Q: The target is a ricin B lectin domain-containing protein from an unclassified Streptomyces, possibly just one domain of it.

Target sequence: MTAAGPASASDVDWQILTSDSGRPGGIAQWSGPDTFRVCDNQADGLRAWGRATWGSGSSTTLQDANGAGTCTTGHTNSLKAGVPLTMEICLRDGPTGPLRYCVTKTGKA

Starting nanobody, numbered sequentially: QVQLQESGGGLVQAGGSLRLSCTVSGRILKSSSMGWFRQAAGKGREFVAAMYWNVDRTYHTDSVKGRFTISKDSAKNTMYLQMNSLKPEDTAVYYCAHQRNFLQIDLPDNYDNWGQGTQVTVSS

Backbone model:
């Protein structure tokens, strides 16, 4: 049972930040059982790009290009707490530019 | 809702050190950020340093880099500001602050909860 918390809960299970210096330009967040979020945290012309990977090759990719201080929310399959989940967060110039400042972490859903 | 209380301020000579503490009562969300701001007489609140609560990542304003270090002790629900090599221009009331949001952590308008402040006075 995973969704029993109050509707006002805004916490996340874990998050990762891009490796750029100073204020991180990108943030990826996981909130079980299925919520993956990518946020753009700088007005530097780069967008946030993130990927969640689970199971034996399932993945979802998000980009947030809506300006500094915004997030894009996506979803995975519903995952039981404790199963492995890998997130990656990077910055990118334009929708298809090279990925920069990437950070990858395997945590638990 | 969190409540914040600063301590550790005082009078110190230029070149000296102080450590400020910010004790937090209430639940700190993993996505939250905490910050230190300061206000000199007749001026607005200015950003000093901030940290994300559940990630080992900090950010300091340029004028304090290398001299001030933000840190935390999660078991005590306490954030610290170690201030070394203090200068008279560091004289201000120092505030700790908390926001449930994690974005743009150097903007005071984004912070929801503030302590009452602690005076730091640096004499030459």
């Amino acid at each position: 049972m995973t969704a029993a918390g109050p509707a006002s809960a805004s916490d996340v299970d874990w998050q990762i930040l891009t490796s750029d210096s100073g204020r991180p330009g990108g943030i990826a967040q996981w909130s079980g059982p299925d919520t993956f979020r990518v946020c753009d945290n700088q007005a530097d012309g780069l967008r946030a790009w993130g990927r969640a990977t689970w199971g034996s090759g399932s993945s979802t990719t998000l980009q947030d290009a809506n300006g500094a201080g915004t997030c894009t929310t996506g979803h995975t399959n519903s995952l039981k707490a404790g199963v492995p989940l890998t997130m990656e967060i990077c910055l990118r110039d334009g929708p298809t530019g090279p990925l920069r400042y990437c950070v990858t972490k395997t945590g638990k859903a | 809702q969190v409540q914040l209380q600063e301590s550790g301020g005082g009078l110190v000579q230029a070149g000296g050190s102080l450590r400020l503490s910010c004790t937090v009562s209430g639940r700190i969300l993993k996505s939250s950020s905490m910050g230190w701001f300061r206000q000199a007489a007749g001026k607005g609140r200015e950003f000093v340093a901030a940290m994300y609560w559940n990630v080992d990542r900090t950010y300091h304003t340029d004028s304090v880099k290398g001299r001030f270090t933000i840190s935390k002790d999660s078991a005590k629900n306490t954030m610290y500001l170690q201030m070394n090599s203090l200068k008279p221009e560091d004289t201000a009331v120092y505030y700790c602050a908390h926001q449930r949001n994690f974005l743009q952590i150097d903007l005071p308008d984004n912070y929801d909860n503030w302590g009452q402040g602690t005076q730091v006075t640096v004499s030459s």

A: All structures and binding outcomes here are computed predictions, not measurements.

Q: The first candidate gives the nanobody glycine in place of Arg57 and glutamate in place of Tyr59, both in CDR2. What happens?

A: The modelled interface deteriorates. Arg57 normally lies against the target's Leu17 and Pro24, hydrogen bonds to the backbone of Thr18, Asp20 and Gly22, and forms a salt bridge with Asp20. Tyr59 rests on the same loop, at Gly22 and Arg23. Glycine has no side chain to supply Arg57's contacts, and the candidate cannot be placed reliably, though either swap could be responsible. The starting design remains the template, the best so far.

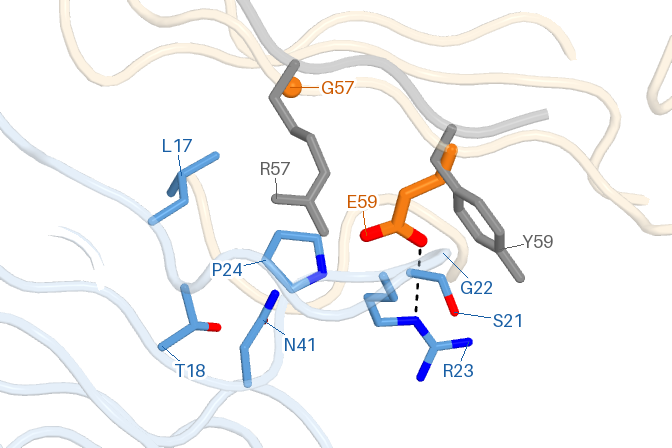
Glycine in place of Arg57 and glutamate in place of Tyr59 near the target's Leu17, Gly22, Arg23 and Pro24, with old side chains gray, new ones orange and target residues blue. Dashes in these pictures mark polar contacts in a single prediction; the text goes by what most predictions agree on, which may be fewer bonds.

Q: What about alanine in place of Ser31, in CDR1, with aspartate in place of Arg57?

A: The pair is computed to be unfavorable, leaving the binding position uncertain. Ser31 touches the target's Val12 and bonds to Asp11 through the backbone, which alanine could still do. Reversing the charge near the target's Asp20 seems the likelier problem.

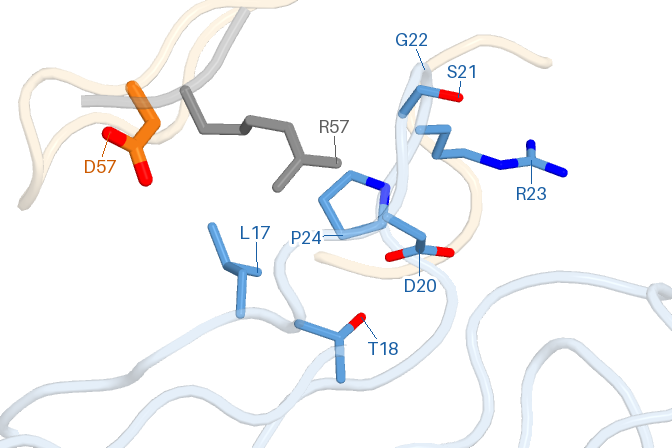
Aspartate in place of Arg57, by the target's Leu17, Asp20 and Pro24.

Q: And serine in place of Tyr52 with histidine in place of Val55?

A: The modelled interface deteriorates sharply, and no dependable pose emerges. In the template, these CDR2 residues both cover the target's Leu17. Tyr52 also meets Pro24 and hydrogen bonds to Asn41, while Val55 touches Gln15. Shrinking one and making the other larger and more polar may spoil this hydrophobic patch.

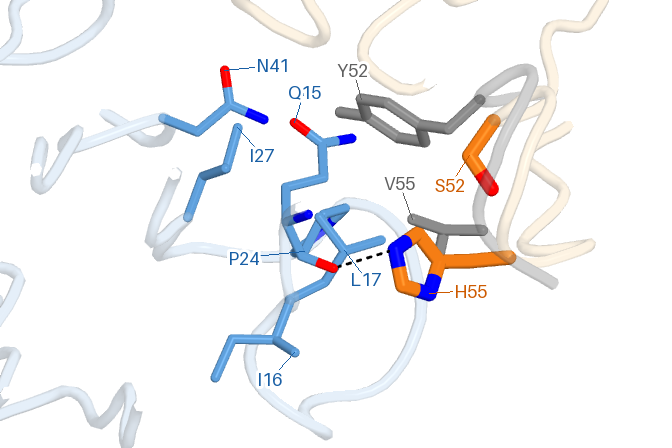
Serine in place of Tyr52 and histidine in place of Val55, around the target's Gln15, Leu17 and Pro24.

Q: How does aspartate in place of Val55 fare alone?

A: It is computed to be strongly unfavorable, with no trustworthy placement. Aspartate holds its charge close to the backbone, so it probably cannot offer the nonpolar surface that valine presents to the target's Gln15 and Leu17.

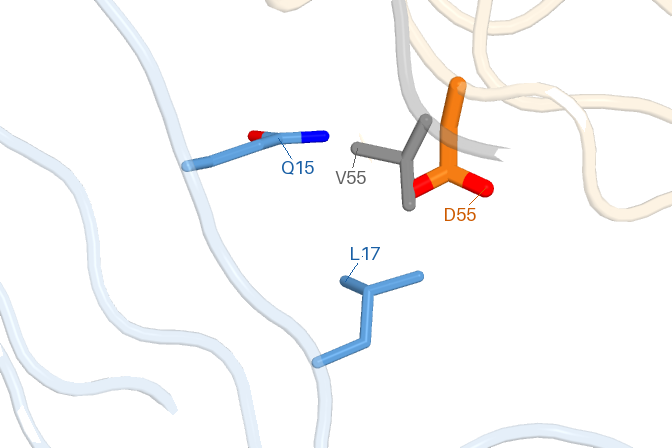
Aspartate in place of Val55, beside the target's Gln15 and Leu17.

Q: Suppose we take glutamine in place of Leu29 and glutamine in place of Asn54?

A: The modelled interface holds about level, so the template stays. In CDR1, Gln29 leans on the target's Asp11 as leucine does. In CDR2, Asn54's hydrogen bond to the target's Gln15 gives way to Gln54 bonding with the backbone of Asp13 and Gln15 and touching Trp14. The longer amide finds extra partners without a net predicted gain.

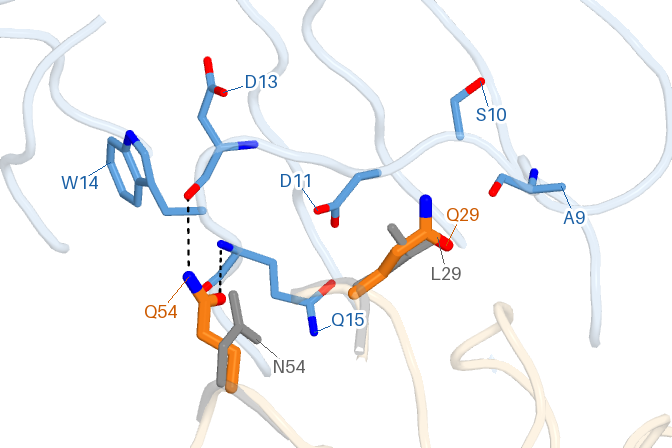
Glutamine in place of both Asn54 and Leu29, along the target's Asp11, Asp13, Trp14 and Gln15.

Q: What comes of glutamine in place of Arg57, asparagine in place of Gln104 and tryptophan in place of Asp106?

A: Together they are computed to be unfavorable, and the pose is unresolved. The swaps remove the charges behind two salt bridges, from Arg57 to the target's Asp20 and from Asp106, in CDR3, to the target's Arg23. Gln104's bond to the target's Asn41 involves the backbone, so that swap may matter less.

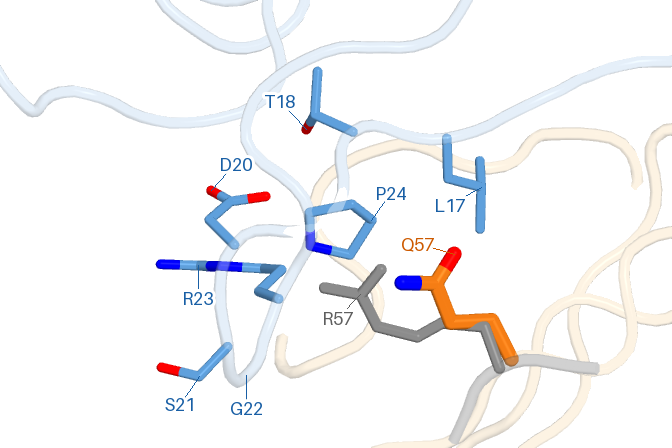
Glutamine in place of Arg57, laid onto the template's pose near the target's Leu17, Asp20 and Pro24.

Q: What does lysine in place of Val55 do?

A: The modelled interface deteriorates badly, with no convincing arrangement. Like aspartate, lysine replaces a compact nonpolar contact with the target's Gln15 and Leu17. Since both charges do poorly, losing valine's fit seems more relevant than the sign of the charge.

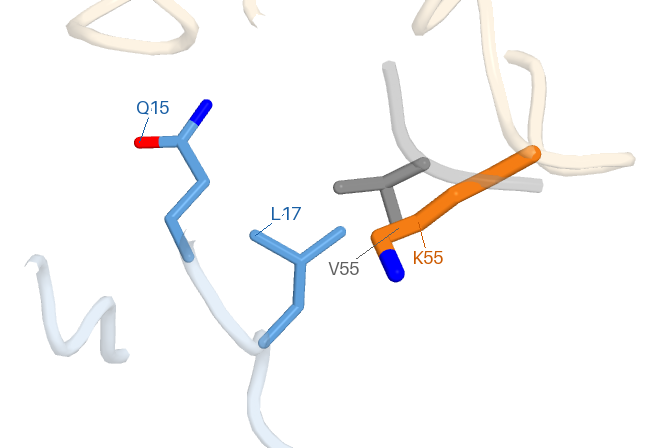
Lysine in place of Val55, next to the target's Gln15 and Leu17.

Q: And tryptophan in place of Tyr59 with asparagine in place of Phe102?

A: The pair is computed to be roughly neutral and is not kept. Trp59 preserves the contact with the target's Gly22 and Arg23. In CDR3, Phe102 lies against the target's Ile27, Gln29, Cys39 and Cys71, whereas Asn102 hydrogen bonds to Gln15 and Gln29. The nanobody's Leu103 picks up Cys39. Polar bonds can apparently stand in for the ring here.

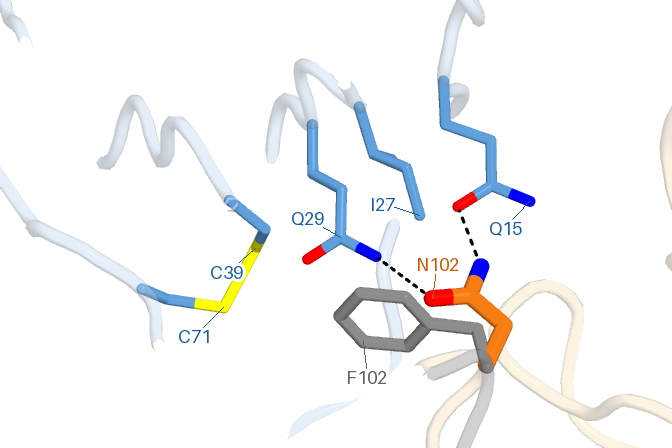
Asparagine in place of Phe102, among the target's Gln15, Ile27, Gln29, Cys39 and Cys71.

Q: How about threonine in place of Ser31, aspartate in place of Asn54 and threonine in place of Arg57?

A: The modelled interface deteriorates, and the docking becomes doubtful. Threonine is probably too short to reproduce Arg57's bonds along the target's loop, although the swaps facing the target's Val12 and Gln15 could also contribute.

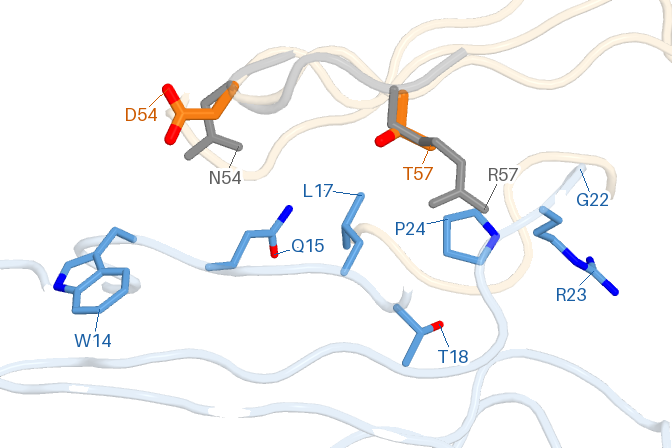
Threonine in place of Arg57 and aspartate in place of Asn54, near the target's Gln15, Leu17 and Pro24.

Q: What about serine in place of Phe102 by itself?

A: The modelled interface improves, making this the template. Serine gives up the ring's contacts with the target's Ile27, Gln29, Cys39 and Cys71 and hydrogen bonds to Gln15. CDR1 also changes partners: the contacts of Leu29, Lys30 and Ser31 with the target's Asp11 go, Leu29 and Lys30 engage Asp13, and Arg27 forms a salt bridge there. A small polar residue may let the loops settle more comfortably.

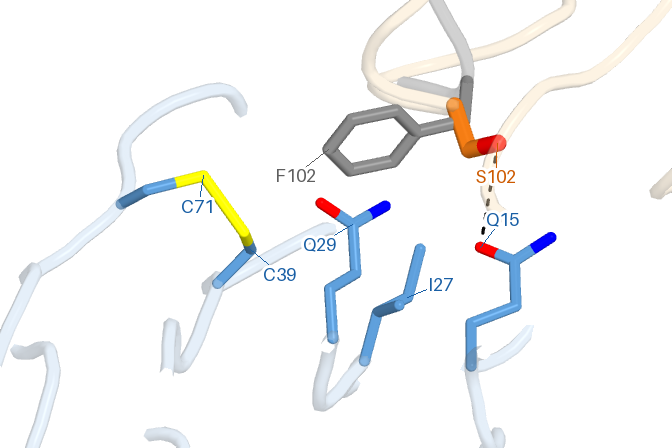
Serine in place of Phe102, with the target's Gln15, Ile27, Gln29, Cys39 and Cys71.

Q: On that template, what follows from glutamine in place of Tyr59, asparagine in place of Leu103 and arginine in place of Asp106?

A: The combination is computed to be highly unfavorable, without a reliable pose. It removes Tyr59's ring from the target's Gly22, Arg23 and Pro24, and Leu103's hydrophobic contact with Cys39 and Cys71. It also turns Asp106's attraction to the target's Arg23 into likely repulsion. Any of these could hurt.

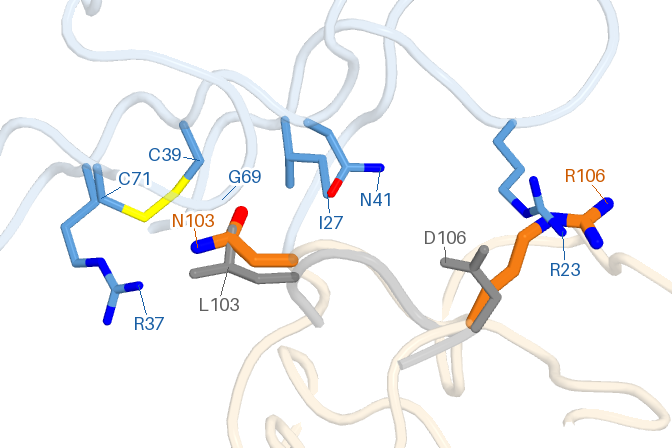
Asparagine in place of Leu103 and arginine in place of Asp106, laid onto the template's pose by the target's Arg23, Cys39 and Cys71.

Q: And glutamate in place of Val55, asparagine in place of Gln104 and alanine in place of Pro108?

A: The modelled interface is essentially unchanged, so none is adopted. Glu55 touches the target's Leu17 and Gln15 and hydrogen bonds to the latter. Unlike aspartate, it may be long enough to cover Leu17 while bringing its charge to a partner, though the template and accompanying swaps differ too. Asn104 retains the backbone bond to the target's Asn41 but loses Ala68 and Gly69. Position 108 makes no lasting contact either way. CDR1 releases the target's Asp13, while Arg57 and Arg100 gain salt bridges to Asp20 and Asp11, respectively.

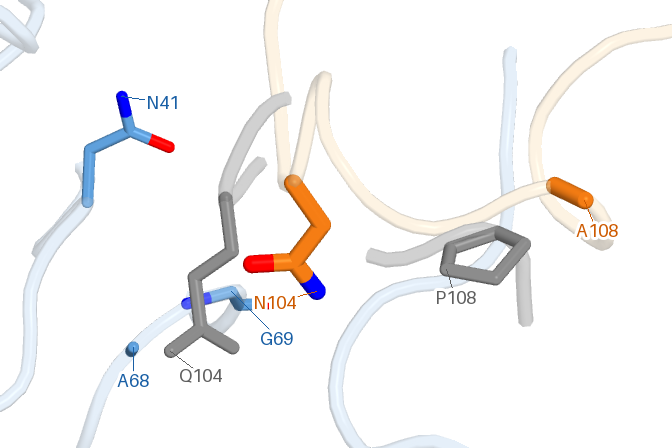
Asparagine in place of Gln104 and alanine in place of Pro108, with the target's Asn41, Ala68 and Gly69.

Q: What is the effect of histidine in place of Ser32, in CDR1?

A: It is computed to be unfavorable. Ser32 makes a backbone hydrogen bond with the target's Gln15, while His32 has no persistent partner, perhaps because its bulk displaces the loop. CDR1's contacts with the target's Asp13 disappear as well, and salt bridges gained by Arg57 and Arg100 do not compensate.

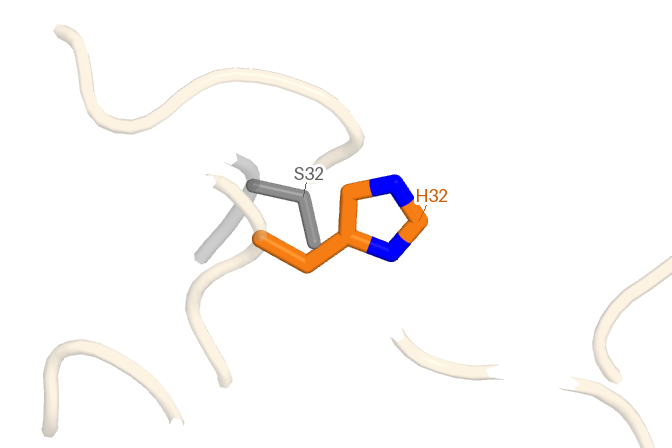
Histidine in place of Ser32, with no target residue close enough to be drawn.

Q: And lysine in place of Tyr59?

A: The modelled interface deteriorates greatly, leaving no credible pose. Tyrosine bonds to the backbone of the target's Gly22 and covers Gly22, Arg23 and Pro24. Lysine lacks that broad face and would bring a positive charge near Arg23, a plausible source of repulsion.

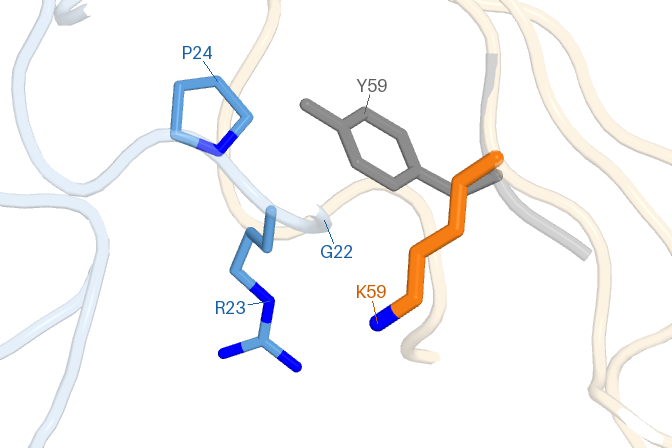
Lysine in place of Tyr59, facing the target's Gly22, Arg23 and Pro24.

Q: How does arginine in place of Ser102 do?

A: This swap is computed to be very unfavorable, and the placement is uncertain. Serine's short hydrogen bond to the target's Gln15 is exchanged for a long, charged side chain. Phenylalanine is accommodated here, so charge or reach is a likelier cause than bulk alone.

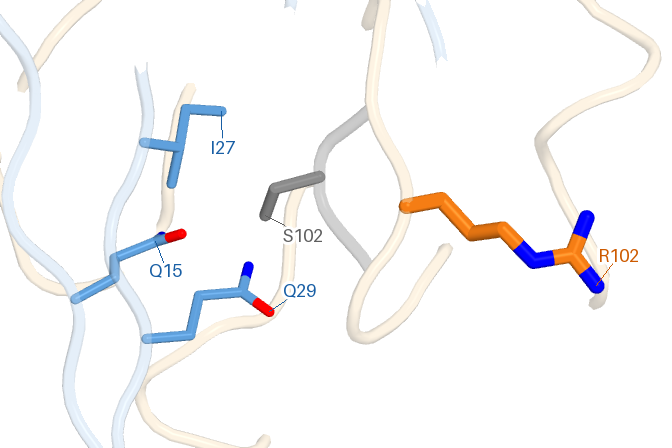
Arginine in place of Ser102, laid onto the template's pose near the target's Gln15, Ile27 and Gln29.

Q: What about phenylalanine in place of Tyr52 with methionine in place of Tyr59?

A: The modelled interface improves substantially, and this becomes the template. Phe52 keeps the target's Leu17 and Pro24 but loses Ile27 and the hydrogen bond to Asn41. Met59 stays against the target's Gly22 and Arg23, giving up Pro24 and the bond to Gly22. The pose shifts, and Arg27, Leu29 and Lys30 move from the target's Asp13 to Asp11. Shedding two hydroxyl groups may allow better nonpolar seating, but the contacts alone do not explain the gain, and neither swap can be credited separately.

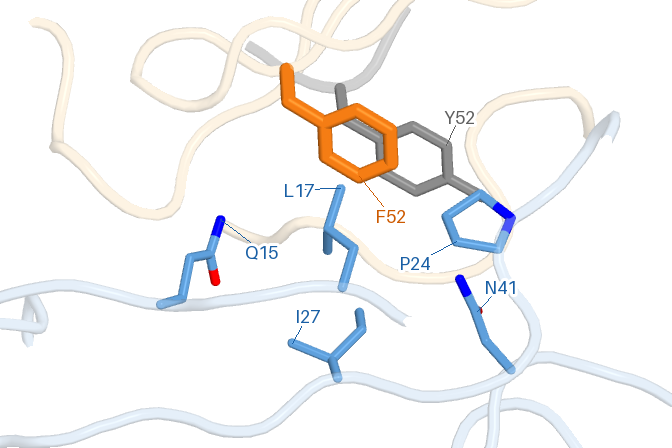
Phenylalanine in place of Tyr52, near the target's Leu17, Pro24, Ile27 and Asn41.

Q: In CDR3, what do histidine in place of Asn101, leucine in place of Gln104 and lysine in place of Asn110 bring?

A: They are computed to be favorable, and all three enter the template. His101 reaches the target's Pro6, where asparagine has no regular contact. Leu104 keeps glutamine's contacts with the target's Arg23, Ala68 and Gly69 and its backbone bond to Asn41, and now also lies against Asn41. Position 110 still has no stable partner. Ser102 loses a backbone bond to the target's Asn41, and Leu103 leaves Cys71. Added nonpolar contact may outweigh those losses, though no swap is isolated.

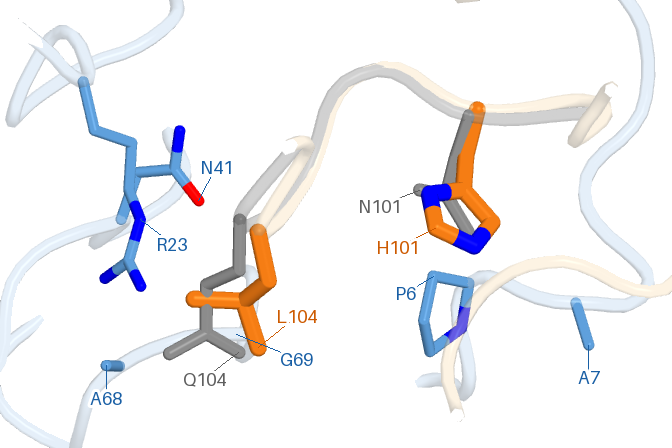
Leucine in place of Gln104 and histidine in place of Asn101, with the target's Pro6, Arg23, Asn41, Ala68 and Gly69.

Q: And serine in place of Val55, tyrosine in place of Arg57 and phenylalanine in place of Leu103?

A: The modelled interface deteriorates severely, with no settled pose. Serine offers less cover for the target's Leu17, and tyrosine is unlikely to match arginine's bonds to the loop backbone. Phenylalanine may also crowd Leu103's site against the target's Pro6, Cys39, Asn41 and Gly69. Their shares cannot be separated.

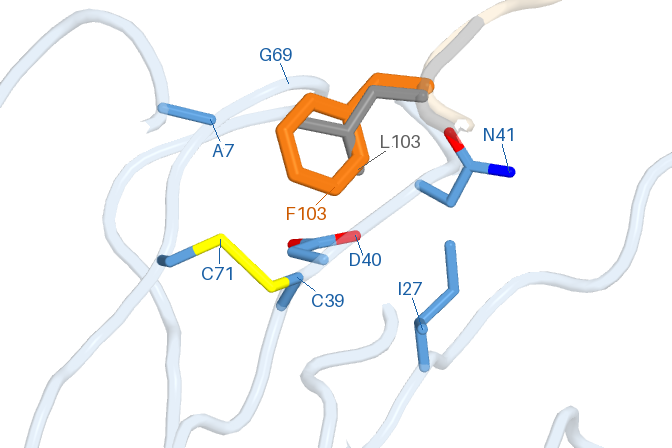
Phenylalanine in place of Leu103, by the target's Cys39, Asn41 and Gly69.

Q: What about proline in place of Leu103, phenylalanine in place of Leu104 and tyrosine in place of Asp106?

A: The set is computed to be markedly unfavorable, and the nanobody cannot be positioned with confidence. Proline could distort the backbone beside Leu104's bond to the target's Asn41, phenylalanine may fit poorly against Ala68 and Gly69, and tyrosine cannot form the salt bridge with Arg23.

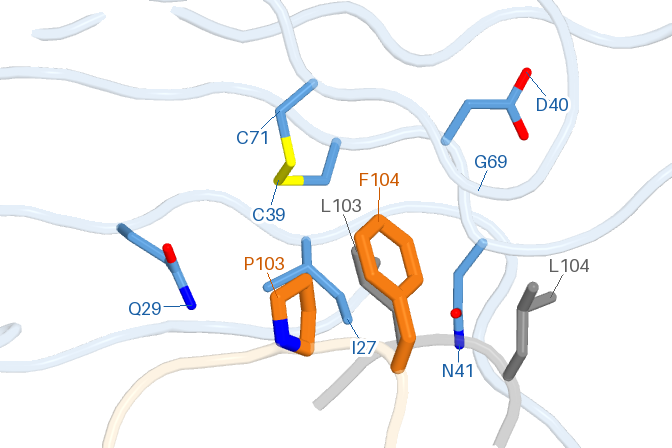
Phenylalanine in place of Leu104 and proline in place of Leu103, near the target's Cys39, Asn41 and Gly69.

Q: Which design is best overall?

A: The template carrying Phe52, Met59, His101, Ser102, Leu104 and Lys110. Its modelled interface improves greatly on the start and is predicted with confidence.

Final sequence: QVQLQESGGGLVQAGGSLRLSCTVSGRILKSSSMGWFRQAAGKGREFVAAMFWNVDRTMHTDSVKGRFTISKDSAKNTMYLQMNSLKPEDTAVYYCAHQRHSLLIDLPDKYDNWGQGTQVTVSS

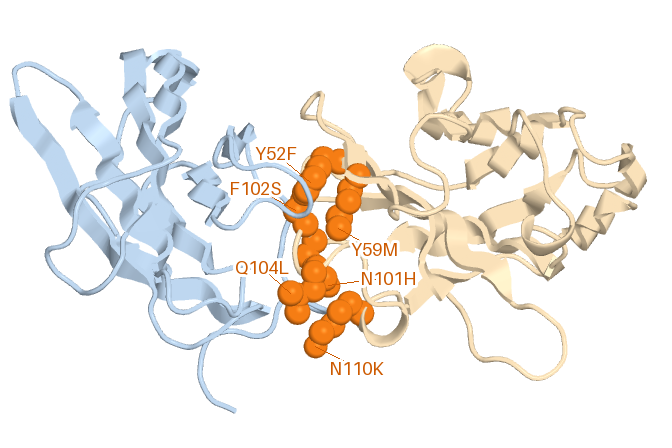
The whole final complex, with the target pale blue, the nanobody pale orange and side chains that differ from the start as orange spheres.

Q: What does this target want from a binder?

A: In CDR2, the predictions favor nonpolar cover for the target's Leu17 and Pro24, supplied by Phe52 and Val55, with Met59 against Gly22 and Arg23. They favor keeping Arg57 to bond with the loop backbone: every candidate replacing it does worse, though each carries other swaps too.

In CDR3, they favor a small polar residue at 102, sharing the target's Gln15 with the nanobody's Asn54. The best design also has histidine at 101 against the target's Pro6, leucines at 103 and 104 around Asn41 and Gly69, and Asp106 paired with Arg23. CDR1 contributes Arg27 and backbone bonds to the target's acidic Asp11.

The clearest swaps to avoid, each computed to be unfavorable alone, are aspartate or lysine at 55, lysine at 59, arginine at 102 and histidine at 32.